# Reading the interface of a minibinder with carbonyl reductase 1

The surface this binder covers on carbonyl reductase [NADPH] 1 is a run of largely hydrophobic beta strands, bordered by helices and by loops that carry polar and charged groups. The binder is a 65-residue miniprotein with two helices followed by two strands. All structures and binding outcomes described here are computed predictions, and none has been measured in an experiment.

Target sequence: MQQLQAEGLSPRCHQLDINDLQSIRALRDFLKKEYGGLDVLVNNAGISFNTPDPTLFHVQAEVTRKTNFFGTQDVCTELLPLIKPHGRVVNVSSFQSLRALHKCSPKLQEKFRSETITEEELVGLMNKSMEDTKNGVHQKEGWPDTAYGVTKIGVTVLSRIHARKLSEQRRGDKILLNACCPG

Starting binder: SRIRRFLQQLIRELERRAEEENSEPLRDLVRYLRRFAERFGDDPRFRRILMLPGGEAIILDADPN

Co-folded model of the target and the binder:
Amino acid sequence: MQQLQAEGLSPRCHQLDINDLQSIRALRDFLKKEYGGLDVLVNNAGISFNTPDPTLFHVQAEVTRKTNFFGTQDVCTELLPLIKPHGRVVNVSSFQSLRALHKCSPKLQEKFRSETITEEELVGLMNKSMEDTKNGVHQKEGWPDTAYGVTKIGVTVLSRIHARKLSEQRRGDKILLNACCPG
Amino acid sequence: SRIRRFLQQLIRELERRAEEENSEPLRDLVRYLRRFAERFGDDPRFRRILMLPGGEAIILDADPN
């Protein structure tokens, strides 16, 4: 982003620490005051560890869950009210979400595919995946060996839950919320 | 259009960063933004776009006045 400014373009930038709720709220307040609202939110709050270290896998899993899933959840919670009628929210997921889901145990796959799973149940599953990894039992409990992929399963399911809530709470506003798995 | 121009320049920068960092999240974002720019880059409904590529928020505004 710094280099884009050096090339003579001036998109507006705002500092954001997605792991800090007060930082997200500061952004929310800035956007509301400065612009009144948004037409499109593209949420790609994500990190990936490209050189996996098996001795650090549980740390990588925890950091990616906290940043990618819980950060996405917090951004949606705080910024969704700013989306104008006919607006769009896209949570950028990944093709790795699909691969990771297929590698989950059948029991976990059923939970993630459920049309009635609640946000609280999904949060519980994300916390369980972190705890199972910390305890060295994630494979035994049915999780695949991908921190990024599991987190993106969470983002995809969260998007489905939020889209359902949005259609109930802001019916007539015609806001579209979805996850996108670019491939 | 001002949004299409910003999107095209932003995509180039994010592609370069994705290659330098070997970043899967940035590659996913770039793929999405190309599709968005193709379909909606000149759509007058979308004048104010917030993108969250990581440690910052980028706001594109087609009409700052």
């Amino acid at each position: 982003m710094q280099q884009l400014q050096a090339e003579g373009l001036s998109p507006r930038c705002h500092q954001l620490d997605i792991n800090d709720l007060q930082s997200i709220r500061a952004l929310r307040d800035f956007l509301k005051k400065e612009y009144g609202g948004l037409d499109v939110l593209v949420n790609n709050a994500g990190i990936s560890f490209n050189t996996p270290d098996p001795t650090l896998f549980h740390v990588q899993a925890e950091v990616t869950r906290k940043t990618n899933f819980f950060g996405t959840q917090d951004v949606c919670t705080e910024l969704l009210p700013l989306i104008k009628p006919h607006g769009r929210v896209v949570n950028v997921s990944s093709f790795q979400s699909l691969r990771a889901l297929h590698k989950c145990s059948p029991k976990l796959q059923e939970k993630f595919r459920s049309e009635t799973i609640t946000e609280e149940e999904l949060v519980g599953l994300m916390n369980k995946s972190m705890e199972d990894t910390k305890n060295g039992v994630h494979q035994k409990e049915g999780w695949p060996d991908t921190a990024y992929g599991v987190t993106k399963i969470g983002v995809t399911v969260l998007s489905r839950i939020h889209a359902r809530k949005l259609s109930e709470q802001r019916r007539g506003d015609k806001i579209l919320l979805n996850a996108c798995c670019p491939g | 259009s001002r949004i299409r121009r910003f999107l095209q320049q932003l995509i180039r920068e994010l592609e370069r960063r994705a290659e330098e960092e070997n970043s899967e999240p940035l590659r996913d974002l770039v793929r999405y933004l190309r599709r968005f720019a193709e379909r909606f880059g000149d759509d007058p409904r979308f004048r104010r776009i917030l993108m969250l590529p990581g440690g910052e928020a980028i706001i594109l505004d087609a009409d700052p006045n």

Each design is made from, and compared with, the best one up to that point, called the parent sequence. Replacements are always in the binder, and they are carried forward only when the design outranks its parent.

## Helix 2 and the turn into strand 2

What happens when E24V puts a small hydrophobic side chain near the start of helix 2? Predicted affinity is essentially unchanged. Glu24 hydrogen bonds to target Gln96 and rests against target Tyr148, while valine keeps only the tyrosine contact. The bond from binder Arg16 to target Gln3 also goes, suggesting that neither hydrogen bond contributes much.

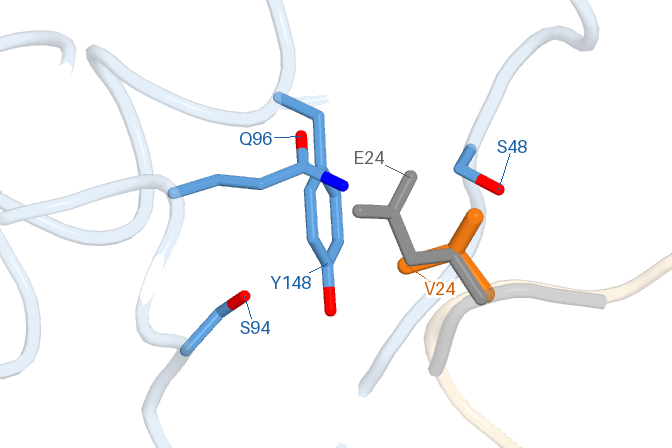
E24V, with the old side chain in gray, the new one in orange, and target Ser48, Ser94, Gln96 and Tyr148 in blue. Here and below, any dashes link polar atoms that lie close in one sampled model; only those that persist from model to model count as bonds in the text.

How does F40Y, which adds a hydroxyl at the other end of the helix, fare? The modelled interface holds level. Phe40 lies against target Arg88, and tyrosine hydrogen bonds to it instead, apparently an even trade.

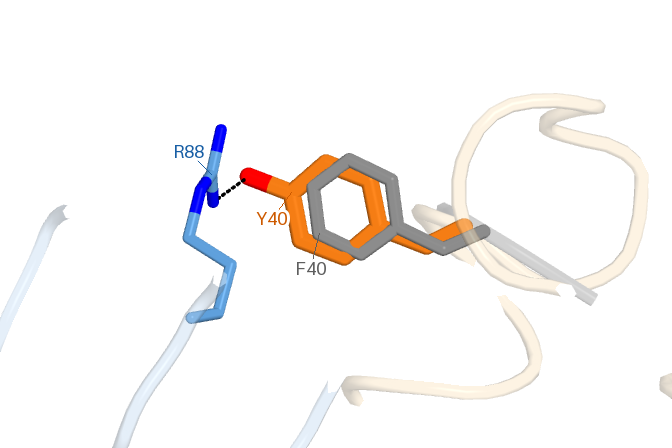
F40Y beside target Arg88.

What does a negative charge early in helix 2, from P25D, do? Predicted affinity decreases. Pro25 nestles against target Gly46, Ile47, Ser48 and Tyr148, and makes a backbone hydrogen bond with target Asn44. Aspartate exchanges all this for a hydrogen bond to target Tyr148 and a salt bridge with target Lys152, while binder Asn22 lets go of target Asn50. The new polar links seem not to repay the loss of the ring's close fit.

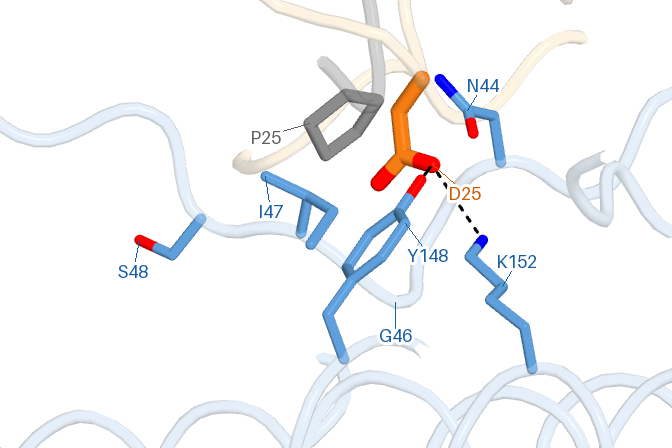
P25D among target Asn44, Gly46, Ile47, Ser48, Tyr148 and Lys152.

What if Y32F in helix 2 is paired with E56G in the loop between the strands? The modelled interface deteriorates sharply, and the binder can no longer be placed reliably. In the parent sequence, Tyr32 covers target Val42, Val90 and Cys180, while Glu56 only grazes the target. Either the missing hydroxyl or a more flexible loop could be responsible, and this design cannot separate them.

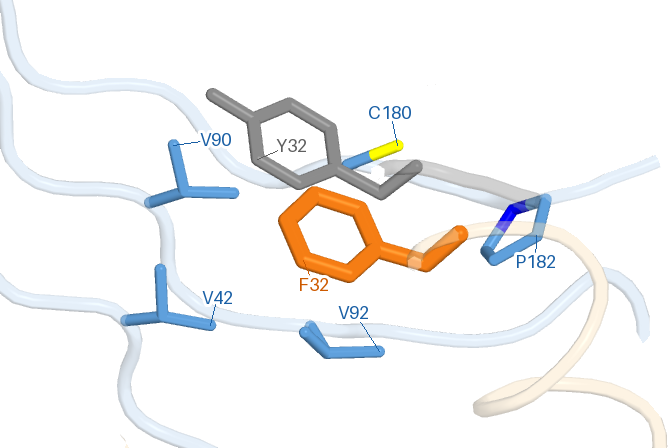
Y32F with target Val42, Val90, Val92, Cys180 and Pro182.

How does that loop respond to E56S alone? Predicted affinity decreases. Glutamate brushes target Met1, His14 and Leu16, and serine makes similarly faint contact with target Cys13, His14 and Leu16. Nearby, however, binder Leu52 loses its backbone bond to target Asn44, and binder Ile59 its packing against target Arg12. The loop residue may therefore help position the strands on either side.

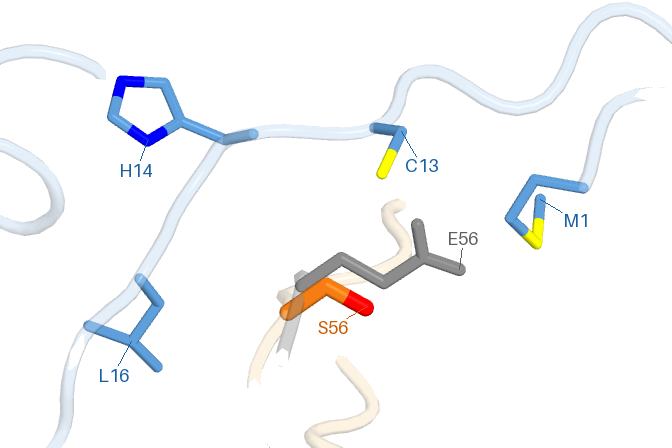
E56S near target Met1, Cys13, His14 and Leu16.

What comes of combining Y32R with I59W in strand 2? There is a large decrease in predicted affinity, and no dependable bound arrangement emerges. Arginine brings a charge to the nonpolar patch under Tyr32. Tryptophan adds bulk where Ile59 fits against target Arg12, Leu31 and Tyr35. Either might disrupt the complex.

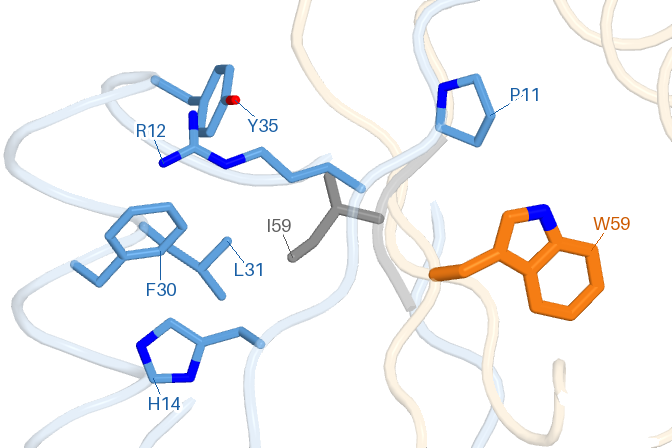
I59W with target Pro11, Arg12, His14, Phe30, Leu31 and Tyr35.

And what about the neutral, polar replacement Y32Q on its own? Predicted affinity again decreases steeply, leaving the binder's position uncertain. Here the effect belongs to position 32 alone. Glutamine probably cannot cover target Val42, Val90 and Cys180 as the broad tyrosine ring does.

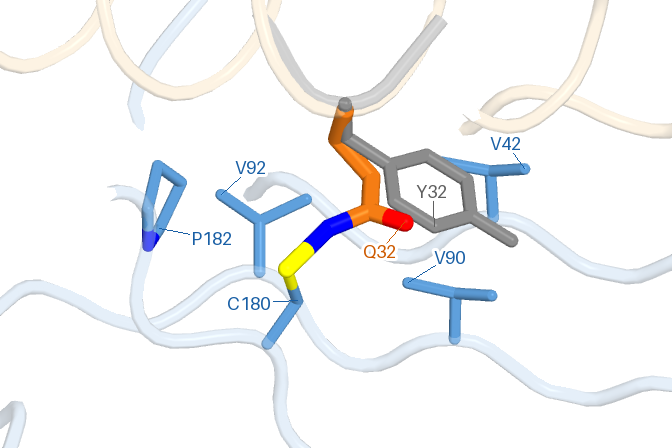
Y32Q facing target Val42, Val90, Val92, Cys180 and Pro182.

## Across the helices and strands

What follows from R31P in helix 2 together with I58E in strand 2? The modelled interface deteriorates. Position 31 still touches target Pro182 and position 58 still touches target Met1, although binder Asn22 and Ile59 each give up a contact. Proline may strain the middle of the helix, or glutamate may sit poorly against methionine, but neither effect is isolated.

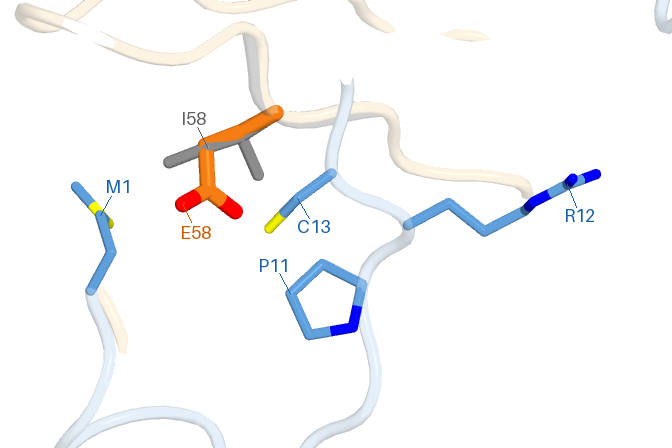
I58E beside target Met1, Pro11, Arg12 and Cys13.

Does shortening a strand 1 side chain with I49V matter? Predicted affinity stays about the same. Both residues rest on target Val40, and both are beta-branched, a shape that suits strands. The extra carbon of isoleucine appears dispensable, but the parent sequence keeps it.

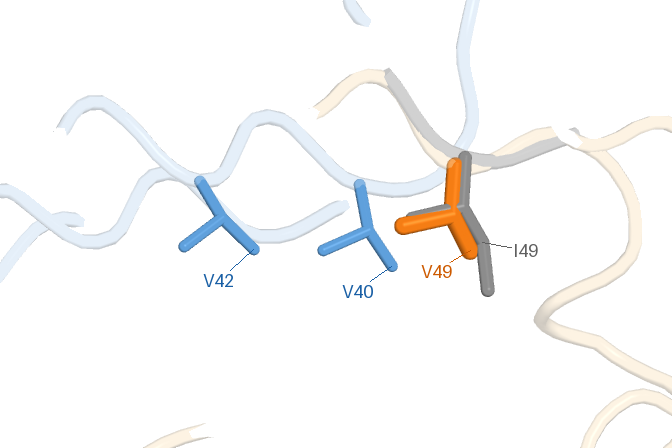
I49V next to target Val40 and Val42.

How does the binder take two new charges, S23D just before helix 2 and L29K within it? The modelled interface deteriorates severely. Leu29 sits against target Asn44, which lysine scarcely reaches, and position 23 loses its faint contact with target Asn50. Binder Asn22 also detaches from that residue, and contacts gained elsewhere do not compensate. Placing lysine in a sheltered site may be costly, though the aspartate could share the blame.

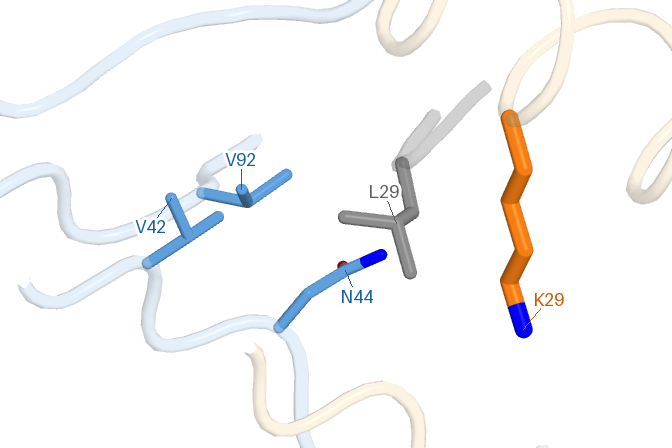
L29K with target Val42, Asn44 and Val92.

What is the effect of E21D at the end of helix 1 with L52A in strand 1? Predicted affinity decreases. Alanine preserves the backbone bonds to target Val42 and Asn44 but loses leucine's packing against target Leu16, Leu41, Asn43 and Val75. Position 21 gives up only a glancing contact with target Asn50. The vacated, mostly hydrophobic pocket is the likelier cause, although the two replacements are not tested apart.

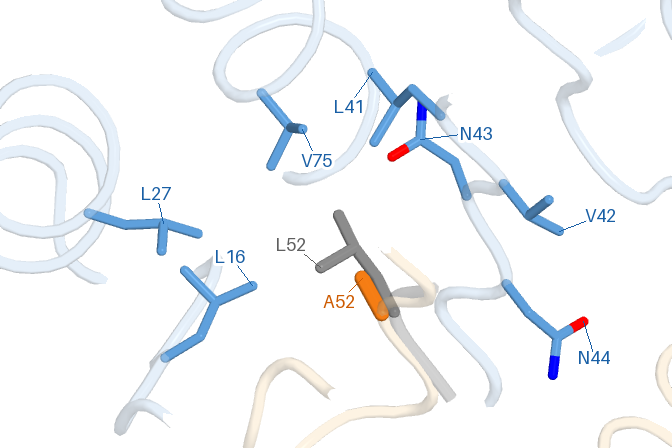
L52A among target Leu16, Leu41, Val42, Asn43, Asn44 and Val75.

What does an aromatic ring do in helix 2 when it arrives through D28Y? This replacement makes the modelled interface deteriorate. Asp28 hydrogen bonds to target Ser94 and Tyr148, whereas tyrosine holds only the serine. Binder Glu24 also stops packing against target Gln96 and Tyr148, so the larger side chain may unsettle this polar corner.

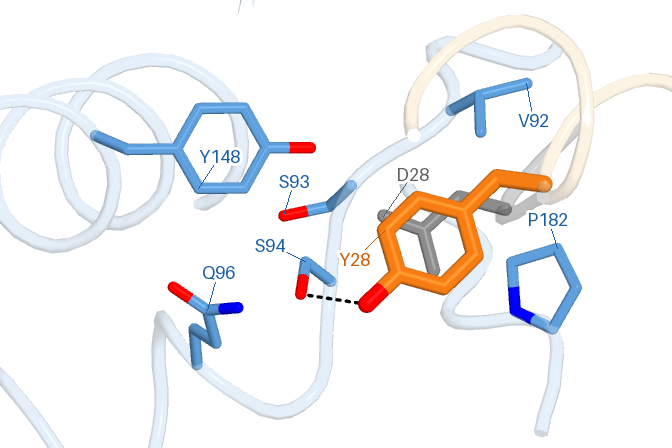
D28Y near target Ser93, Ser94, Gln96, Tyr148 and Pro182.

Where does E21L in helix 1, combined with I58T in strand 2, lead? Predicted affinity decreases greatly. Position 21 still skims target Asn50, and threonine, like isoleucine, touches target Met1. Binder Glu24 and Ile59 lose some packing while Ala57 gains some. These modest shifts do not explain so large a drop.

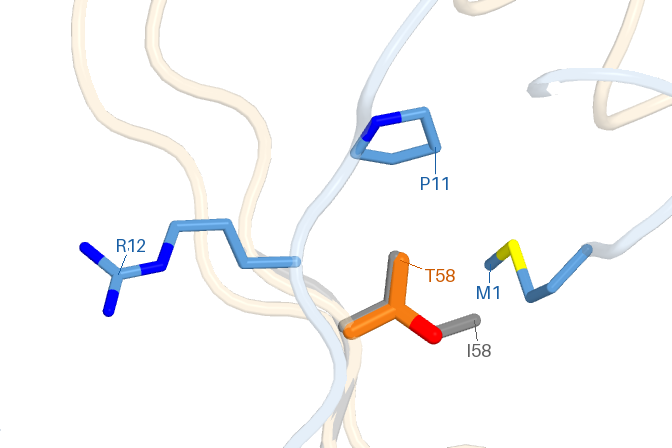
I58T beside target Met1, Pro11 and Arg12.

## Strand 1 and helix 1

Does exchanging one positive residue for another, with R48K in strand 1, make a difference? Predicted affinity increases, and this design becomes the parent sequence. Lysine keeps the backbone bonds to target Asp39 and Val40 and still leans on target Tyr35. It gives up arginine's hydrogen bond to that tyrosine's backbone, but its charge no longer sits close to target Lys84. Reduced repulsion is a plausible reason for the gain.

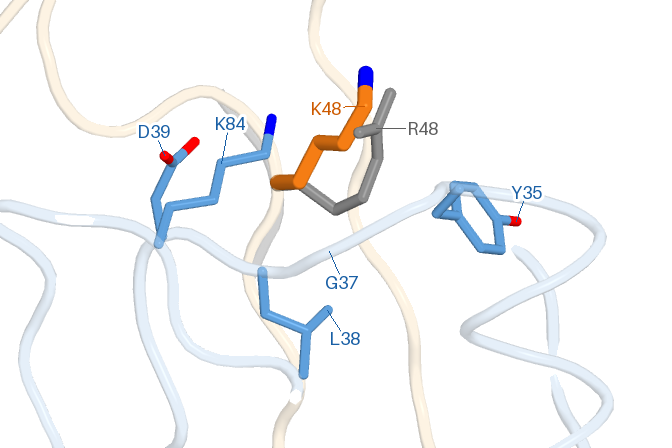
R48K with target Tyr35, Gly37, Leu38, Asp39 and Lys84.

With Lys48 in place, what does L50W do in the middle of the same strand? The modelled interface deteriorates drastically. Leu50 tucks against target Leu38 and Leu41 and pairs its backbone with target Val40 and Val42. Tryptophan merely rests on target Val42, and binder Lys48 loses its backbone pairing with target Asp39 as well. The ring is probably too large, prying the binder's strand away from the target's.

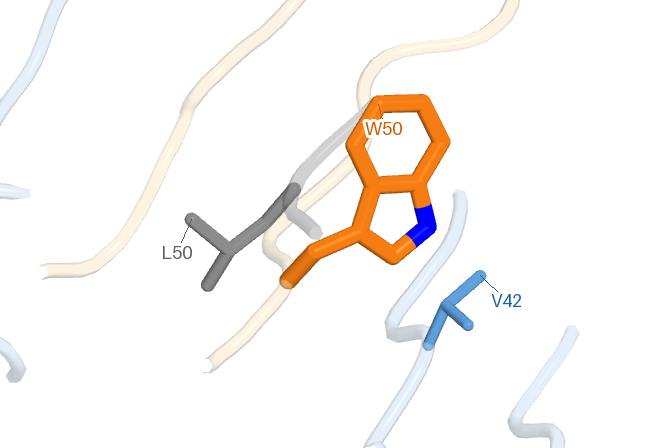
L50W near target Val42, with the old binder overlaid on the new pose.

What happens when F6Q and Q9I rearrange the polar and hydrophobic residues of helix 1? The modelled interface improves, and both replacements join the parent sequence. Previously, Phe6 lies against target Leu4, Leu9 and Pro11, and Gln9 against target Leu4. Now Gln6 makes only light contact, while Ile9 takes over target Leu9 and Pro11. Binder Lys48 and Ala57 also gain packing, against target Leu38 and His14 respectively. Moving the hydrophobic group one turn along may seat the helix better, but the credit belongs to the pair.

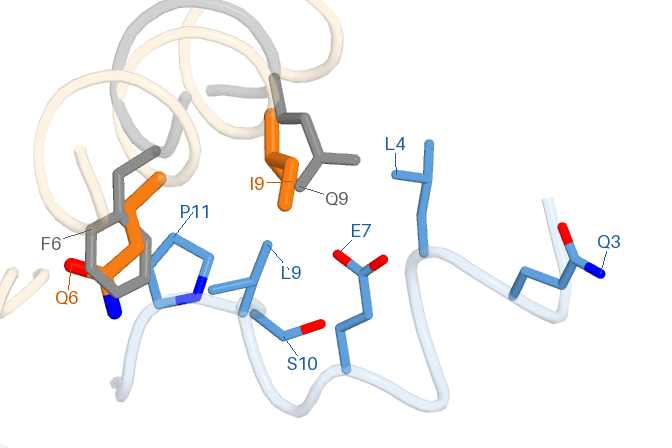
F6Q and Q9I with target Gln3, Leu4, Glu7, Leu9, Ser10 and Pro11.

How does this parent sequence respond to M51V in strand 1? Predicted affinity increases, and the replacement is kept. Both side chains touch target Val42, but with valine, binder Tyr32 also reaches target Pro182 and binder Ile58 reaches target Pro11. Valine is less flexible than methionine and favors strand geometry, so it may steady the binder's fit.

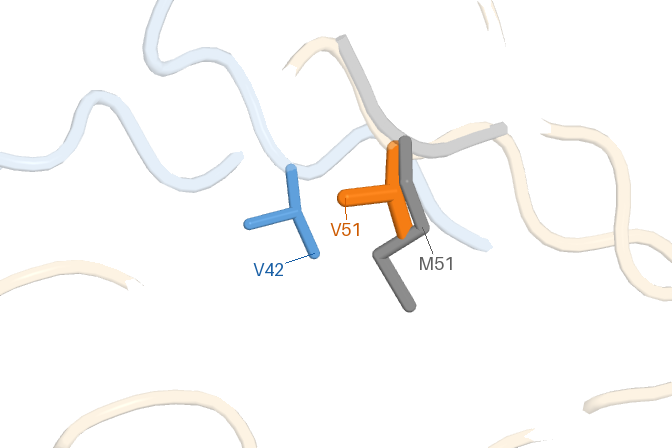
M51V against target Val42.

## The interface as a whole

The best design of the series carries F6Q, Q9I, R48K and M51V. Its predicted affinity is far higher than that of the starting binder, and its interface is modelled with confidence.

Final binder: SRIRRQLQILIRELERRAEEENSEPLRDLVRYLRRFAERFGDDPRFRKILVLPGGEAIILDADPN

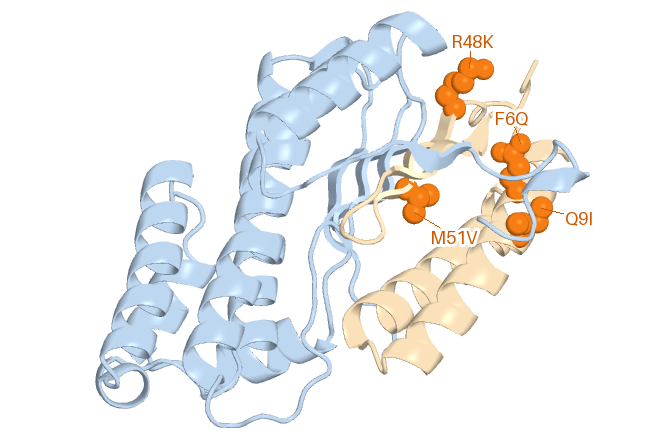
The final complex, with the target in pale blue, the binder in pale orange, and side chains that differ from the start as orange spheres.

The predictions favor a binder that pairs its strands with the target's. Binder positions 48, 50 and 52 bond to the target backbone between Asp39 and Ala45, while positions 57 and 59 pair with target His14 and Arg12. Along strand 1, the preferred side chains are lysine over arginine at 48, isoleucine or valine at 49, valine at 51, and leucines at 50 and 52 to fill hydrophobic spaces. Glu56 is preferred to serine in the loop, and isoleucines at 58 and 59 remain the safest choices, though they are varied only alongside other replacements.

On the helices, the predictions favor Tyr32 over the nonpolar patch around target Val42, Pro25 against the target loop around Ser48, and aspartate rather than tyrosine at 28. They also favor hydrophobic Ile9 together with polar Gln6, while positions 24 and 40 allow some freedom. They argue against tryptophan at 50, glutamine at 32, and trading the close fit of Pro25 for a salt bridge. Less certainly, because the evidence comes from paired replacements, they discourage a charge at 29, a proline at 31 and a small side chain at 52.